The target is a helix-turn-helix transcriptional regulator from Eubacteriales, possibly just one domain of it, and the starting design is an antibody Fv, numbered sequentially along each chain.

Target: MNETLVNFRNTKKMTQAQFARCIGVSISFLSKVELGDRQPSFGFMKKLKNTFNDANIDKLFFENK

Starting design: VH: EVQLVESGGGVVQPGRSLRLSCAASGFTISEFFSHWVRQAPGRGLEWVAVISPNGSYKHYVDSVKGRFTISRDNSKNTLYLQMNSLRAEDTAVYFCASIDYDEDPTKGYWGQGTLVTVSS VL: DIQMTQSPSSLSASVGDRVTITCRASQSISDALNWYQQKPGKAPNLLIFAASKLQSGVPSRFSGSGSGTEFTLTISSLQPEDFAAYYCLQYRGYQLTFGQGTRLEIK

Structures and outcomes alike are computed, so a prediction, not an assay, decides how each design ranks.

The heavy chain covers a hydrophobic patch on the target's helices: its Glu31 and Pro53 rest on Phe42, its Phe33 on Met45 and Phe62, and its Ser52 and Tyr57 on Phe62. Nearby, heavy-chain Asn54 and Ser56 hydrogen-bond to target Asp58, while CDR-H3 reaches target Ser26, Phe29 and Ser41. The light chain meets target Lys32 and the polar loop from Gly36 to Pro40. Each round alters the incumbent, the best design so far, and is compared with it.

What happens with heavy-chain Glu31Phe/Tyr57Arg, where the glutamate lies against target Phe42 and the tyrosine against target Phe62? The design ranks far worse, and the prediction cannot place it reliably. Trading an aromatic partner of Phe62 for a charge may be costly, but the pair does not separate the two effects.

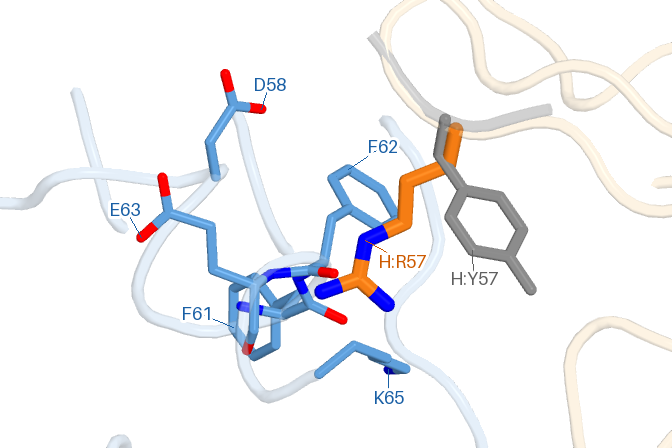
Heavy-chain Tyr57Arg, laid onto the earlier pose, near target Asp58, Phe61 and Phe62, with the old side chain gray, the new one orange and target residues blue. Here and below, any dashes link polar atoms that lie close in one sampled model; the discussion ignores those that don't recur across predictions.

How does light-chain Ser30His fare, replacing a small side chain that sits against target Asp37? It ranks worse. No dependable pose emerges, though one plausible reading is that a ring needs more room than this spot offers.

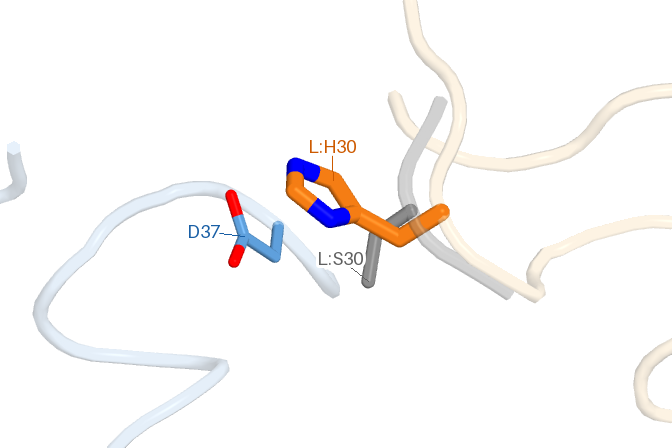
Light-chain Ser30His beside target Asp37.

What of heavy-chain Ser56Ala with light-chain Tyr91Trp? The serine hydrogen-bonds to target Asp58, and the tyrosine lies against target Arg38. Together they rank worse, with the binding geometry left uncertain. Alanine has no hydroxyl to offer, and tryptophan may crowd the arginine; either could be responsible.

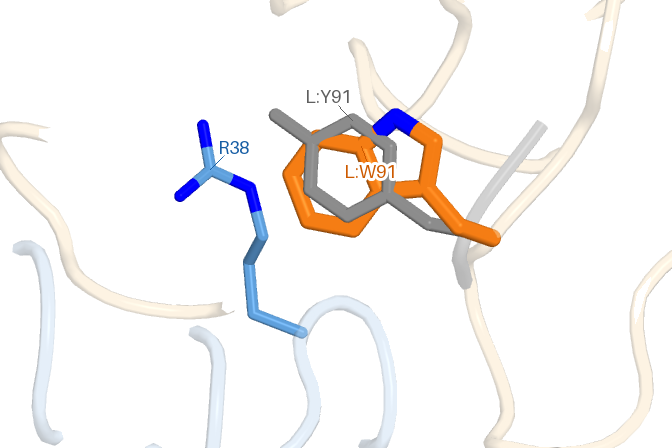
Light-chain Tyr91Trp beside target Arg38.

Heavy-chain Pro53 rests on target Phe42, so what does Pro53Leu do? This variant ranks far worse and has no trustworthy placement. Leucine is hydrophobic too, which suggests that proline's compact shape, or its restraint on the CDR-H2 backbone, is what counts.

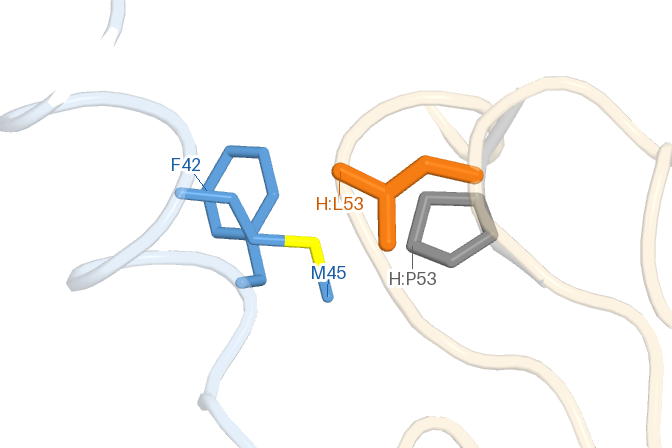
Heavy-chain Pro53Leu near target Phe42 and Met45.

Where does heavy-chain Asn54Asp with light-chain Arg92Tyr lead? The asparagine hydrogen-bonds to target Asp58. The arginine lies along target Asp37, forms a salt bridge with it and hydrogen-bonds to the backbone of target Gly36, while its own backbone bonds to target Gln39. The result ranks far worse, without a reliable pose. One change sets like charges together and the other removes a salt bridge, so both are suspects.

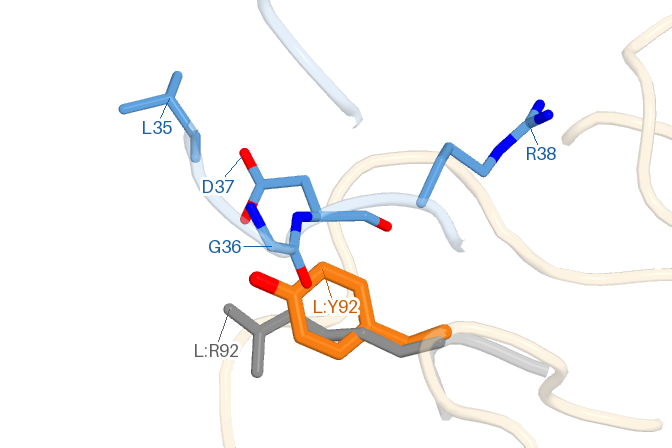
Light-chain Arg92Tyr, laid onto the earlier pose, near target Gly36, Asp37 and Arg38.

And light-chain Arg92Asn alone, acting on those same contacts with target Gly36, Asp37 and Gln39? It also ranks far worse, and its position on the target is unresolved. Asparagine can donate hydrogen bonds, but it is short and neutral, so arginine's reach and charge probably matter.

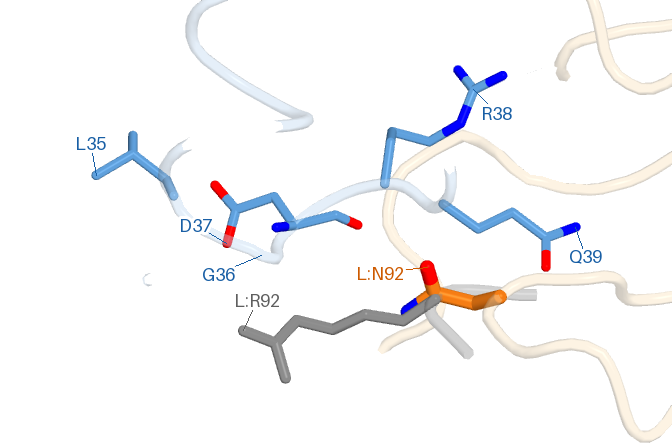
Light-chain Arg92Asn beside the target stretch from Leu35 to Gln39.

What follows from heavy-chain Ser52Asn with light-chain Gly93Asn, where the serine touches target Phe62 and the glycine only grazes target Gln39? The pair ranks better and becomes the incumbent. Each asparagine keeps much the same contact as its predecessor. Elsewhere, heavy-chain Asp100 gains a hydrogen bond to the backbone of target Phe42, and heavy-chain Tyr101 eases off target Ser41. The loops may have settled a little differently, but neither change can be credited alone.

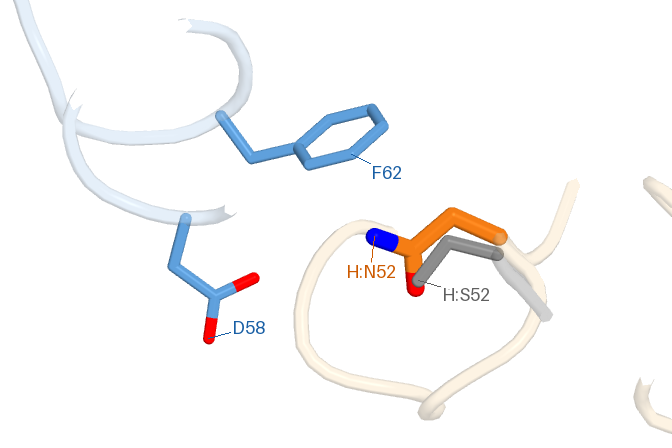
Heavy-chain Ser52Asn near target Asp58 and Phe62.

In this incumbent, light-chain Tyr94 lies on target Gln39 and hydrogen-bonds to the backbone of target Pro40. How does Tyr94Met compare? It ranks far worse, and no convincing complex is predicted. A flexible chain may be a poor substitute for a flat ring against the glutamine.

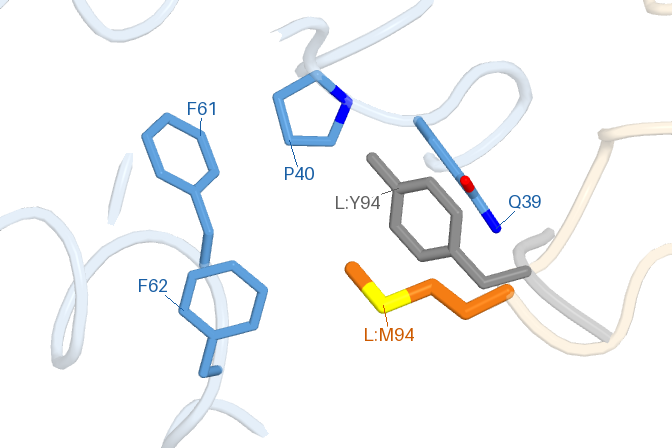
Light-chain Tyr94Met near target Gln39, Pro40 and Phe62.

What does heavy-chain Glu31Leu make of the glutamate's contact with target Phe42? The design ranks far worse, with no settled pose. Leucine looks a natural partner for phenylalanine, and the contacts do not explain the drop. Since the earlier design with phenylalanine here also fell, this position may prefer a polar tip that can face water.

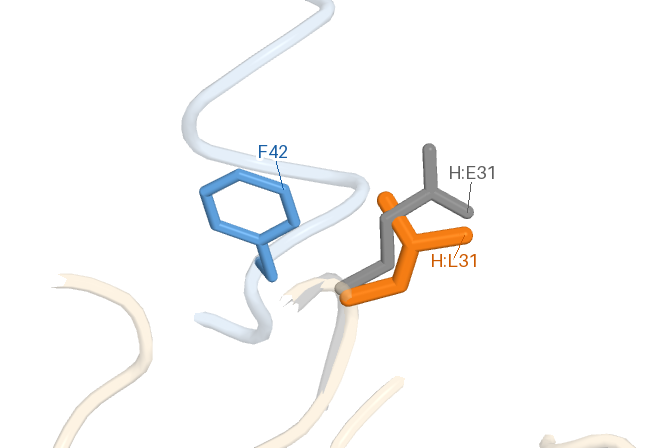
Heavy-chain Glu31Leu beside target Phe42.

Heavy-chain Tyr101 now only brushes target Phe29, Arg38 and Ser41. What is the effect of Tyr101Phe? It ranks far worse, and the prediction loses any firm placement. Only a hydroxyl has gone, and such faint contacts do not account for so large an effect.

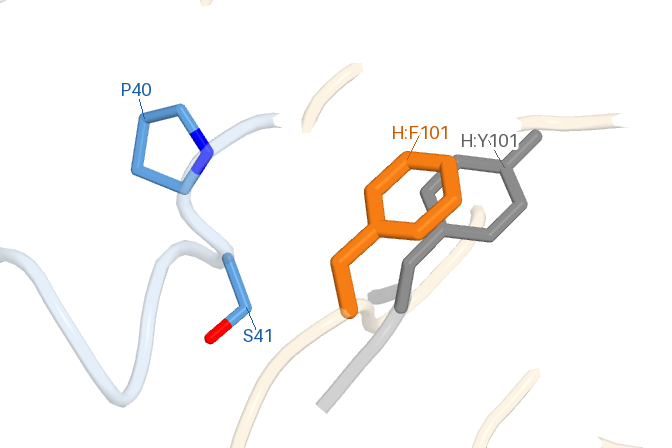
Heavy-chain Tyr101Phe, laid onto the earlier pose, near target Pro40 and Ser41.

What comes of light-chain Asp31Asn, at a residue that forms salt bridges with target Lys32 and Arg38? This one ranks far worse. The asparagine hydrogen-bonds to Arg38, but the salt bridges are gone, as is the bond from heavy-chain Asp100 to the backbone of target Phe42. Because the side chains are so alike in size, the negative charge is the likely missing ingredient.

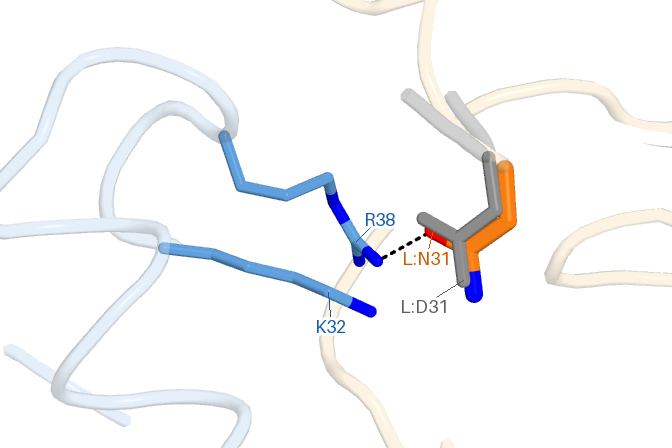
Light-chain Asp31Asn near target Lys32 and Arg38.

How about light-chain Arg92Ile, where the arginine still pairs with target Asp37 and bonds to the backbone of target Gly36? The variant ranks far worse and cannot be positioned with confidence. With polar, hydrophobic and, in a pair, aromatic replacements all falling, the shared loss of a long, positive side chain is the simplest explanation.

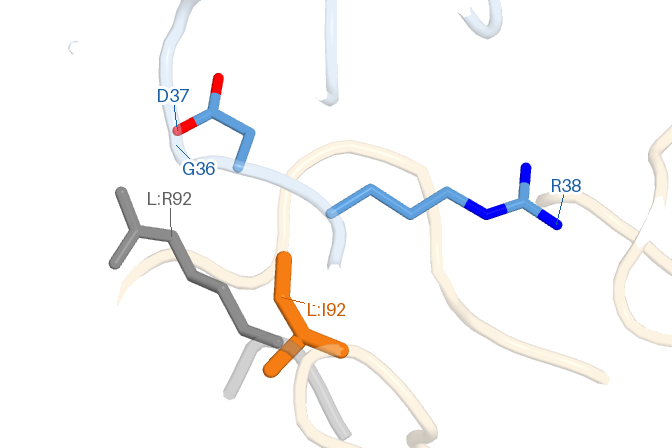
Light-chain Arg92Ile near target Gly36, Asp37 and Arg38.

What does heavy-chain Tyr101Thr do to the tyrosine's light touch on target Phe29, Arg38 and Ser41? It ranks about level, so the incumbent stays. The threonine's backbone hydrogen-bonds to target Arg38, and heavy-chain Phe33 gains contact with target Phe42, while heavy-chain Asp100 loses its bond to that residue's backbone. The ring appears dispensable. Tyrosine and threonine share a hydroxyl that phenylalanine lacks, which hints at a preference for polarity, though the new bond does not use that group.

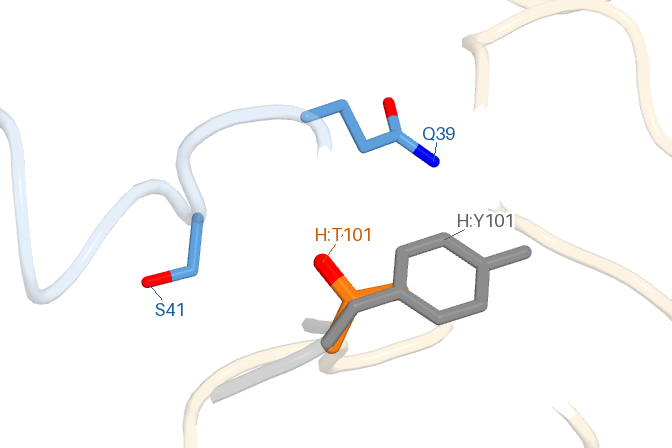
Heavy-chain Tyr101Thr near target Gln39 and Ser41.

Back at the serine that touches target Asp37, how does light-chain Ser30Met do? It ranks far worse, leaving the pose in doubt. Histidine and methionine differ in chemistry but both outsize serine, which points toward limited space.

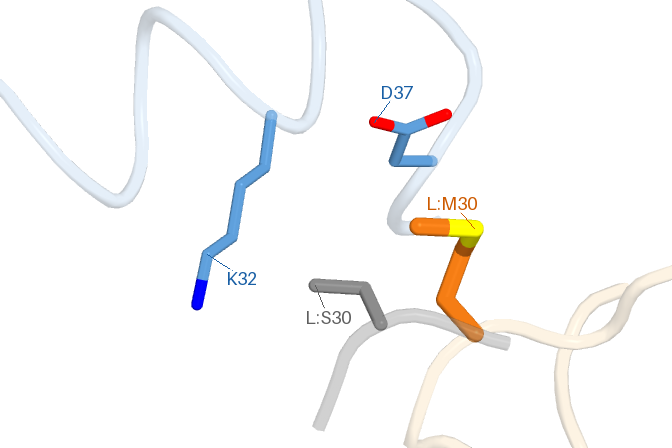
Light-chain Ser30Met near target Lys32 and Asp37.

What happens when heavy-chain Tyr101Phe and light-chain Tyr94Met come together? The first tyrosine skims target Phe29, Arg38 and Ser41, and the second engages target Gln39 and Pro40. The combination ranks far worse, again with no credible placement. Each change fell on its own, and neither rescues the other.

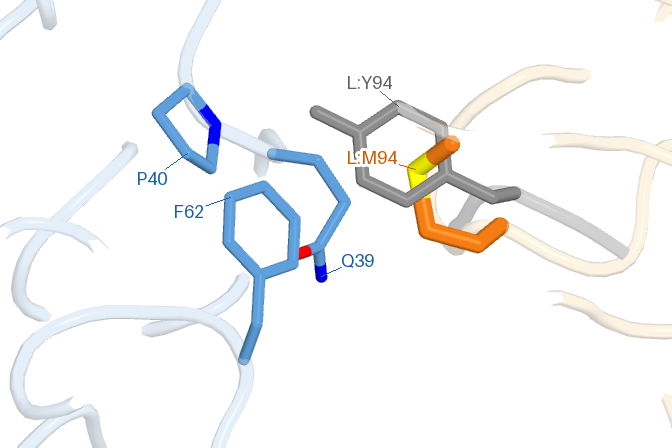
Light-chain Tyr94Met, laid onto the earlier pose, near target Gln39, Pro40 and Phe62.

And what of light-chain Tyr94Trp, at the tyrosine that lies on target Gln39 and bonds to the backbone of target Pro40? It ranks far better and takes over as the incumbent. Tryptophan keeps the contact with Gln39 and gives up the bond to Pro40, while the backbone of light-chain Arg92 recovers a hydrogen bond to target Gln39 seen in the starting design. Set beside methionine, this suggests that a broad aromatic face matters more here than tyrosine's hydroxyl.

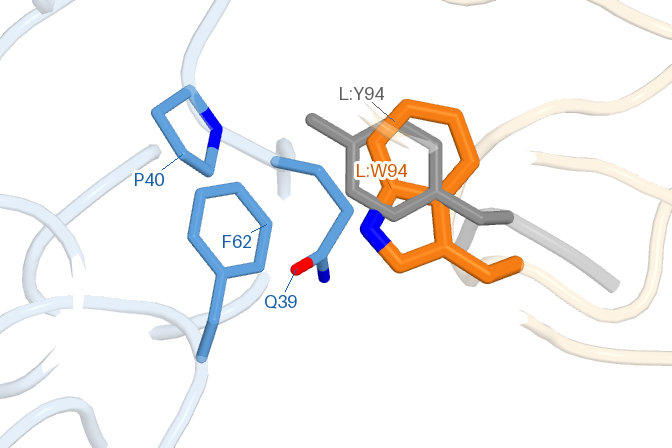
Light-chain Tyr94Trp near target Gln39, Pro40 and Phe62.

Light-chain Ala32 is just within reach of target Asp37 and Arg38, so where does Ala32Ile land? It ranks far worse. The isoleucine does press against Arg38, but light-chain Asp31 loses its salt bridge to that residue, light-chain Ser30 leaves target Asp37, and heavy-chain Glu103 loses its bond to the backbone of target Ser26. The added bulk seems to displace more useful interactions than it supplies.

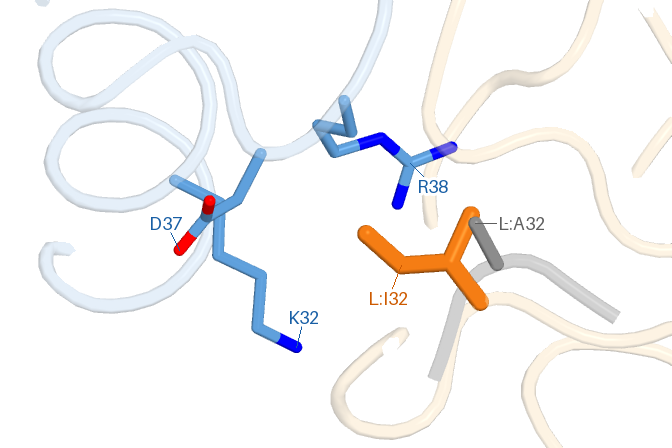
Light-chain Ala32Ile near target Lys32, Asp37 and Arg38.

What results from heavy-chain Ser34Asn/Tyr101Phe, where the serine has no lasting contact with the target and the tyrosine lightly touches target Phe29, Arg38 and Ser41? The design ranks far worse, and its pose is uncertain. Tyr101Phe was enough for such a drop earlier, so little can be learned about Ser34Asn.

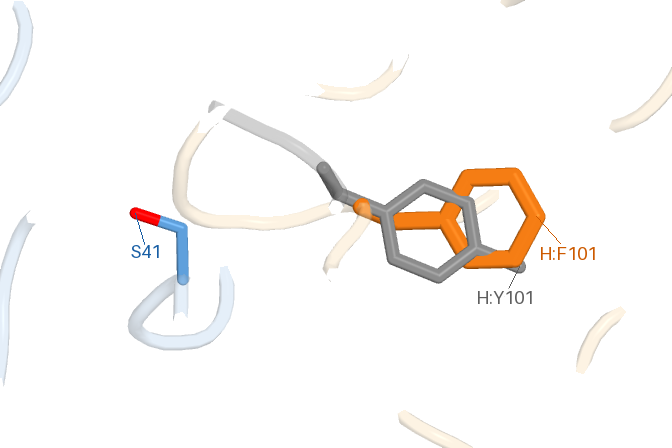
Heavy-chain Tyr101Phe, laid onto the earlier pose, beside target Ser41.

The best design overall carries heavy-chain Ser52Asn and light-chain Gly93Asn/Tyr94Trp. It ranks far better than the start, and its interface is predicted with confidence.

Final design: VH: EVQLVESGGGVVQPGRSLRLSCAASGFTISEFFSHWVRQAPGRGLEWVAVINPNGSYKHYVDSVKGRFTISRDNSKNTLYLQMNSLRAEDTAVYFCASIDYDEDPTKGYWGQGTLVTVSS VL: DIQMTQSPSSLSASVGDRVTITCRASQSISDALNWYQQKPGKAPNLLIFAASKLQSGVPSRFSGSGSGTEFTLTISSLQPEDFAAYYCLQYRNWQLTFGQGTRLEIK

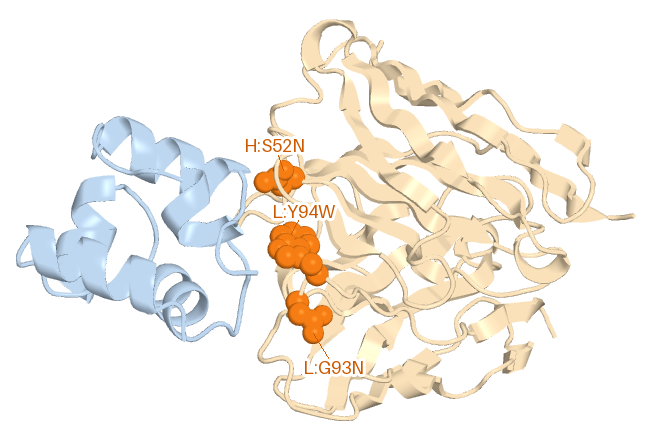
The whole final complex, with the target pale blue, the binder pale orange and the side chains that differ from the start as orange spheres.

What, then, does this target want from a binder? Along its polar loop, the predictions favor matched charges and an aromatic face: light-chain Asp31 for target Lys32 and Arg38, light-chain Arg92 for target Asp37, and light-chain Trp94 against target Gln39. They favor small side chains at light-chain 30 and 32, and the asparagines at heavy-chain 52 and light-chain 93, tested only together.

On the hydrophobic patch of target Phe42, Met45 and Phe62, they favor keeping heavy-chain Glu31 and Pro53. The modelled interface also rests on heavy-chain Phe33 and Tyr57 at that patch, light-chain Tyr91 on target Arg38, and heavy-chain hydrogen bonds: Asn54 and Ser56 to target Asp58, Asp100 to the backbone of target Phe42 and Gly43, Asp102 to target Ser41, and Glu103 to target Ser26. None of those was changed alone.

The predictions weigh against neutralizing the light chain's charge pairs, crowding their neighbors, or adding hydrophobic side chains merely because a target ring is close. They disfavor methionine at light-chain 94 and phenylalanine at heavy-chain 101, where tyrosine and threonine serve about equally well.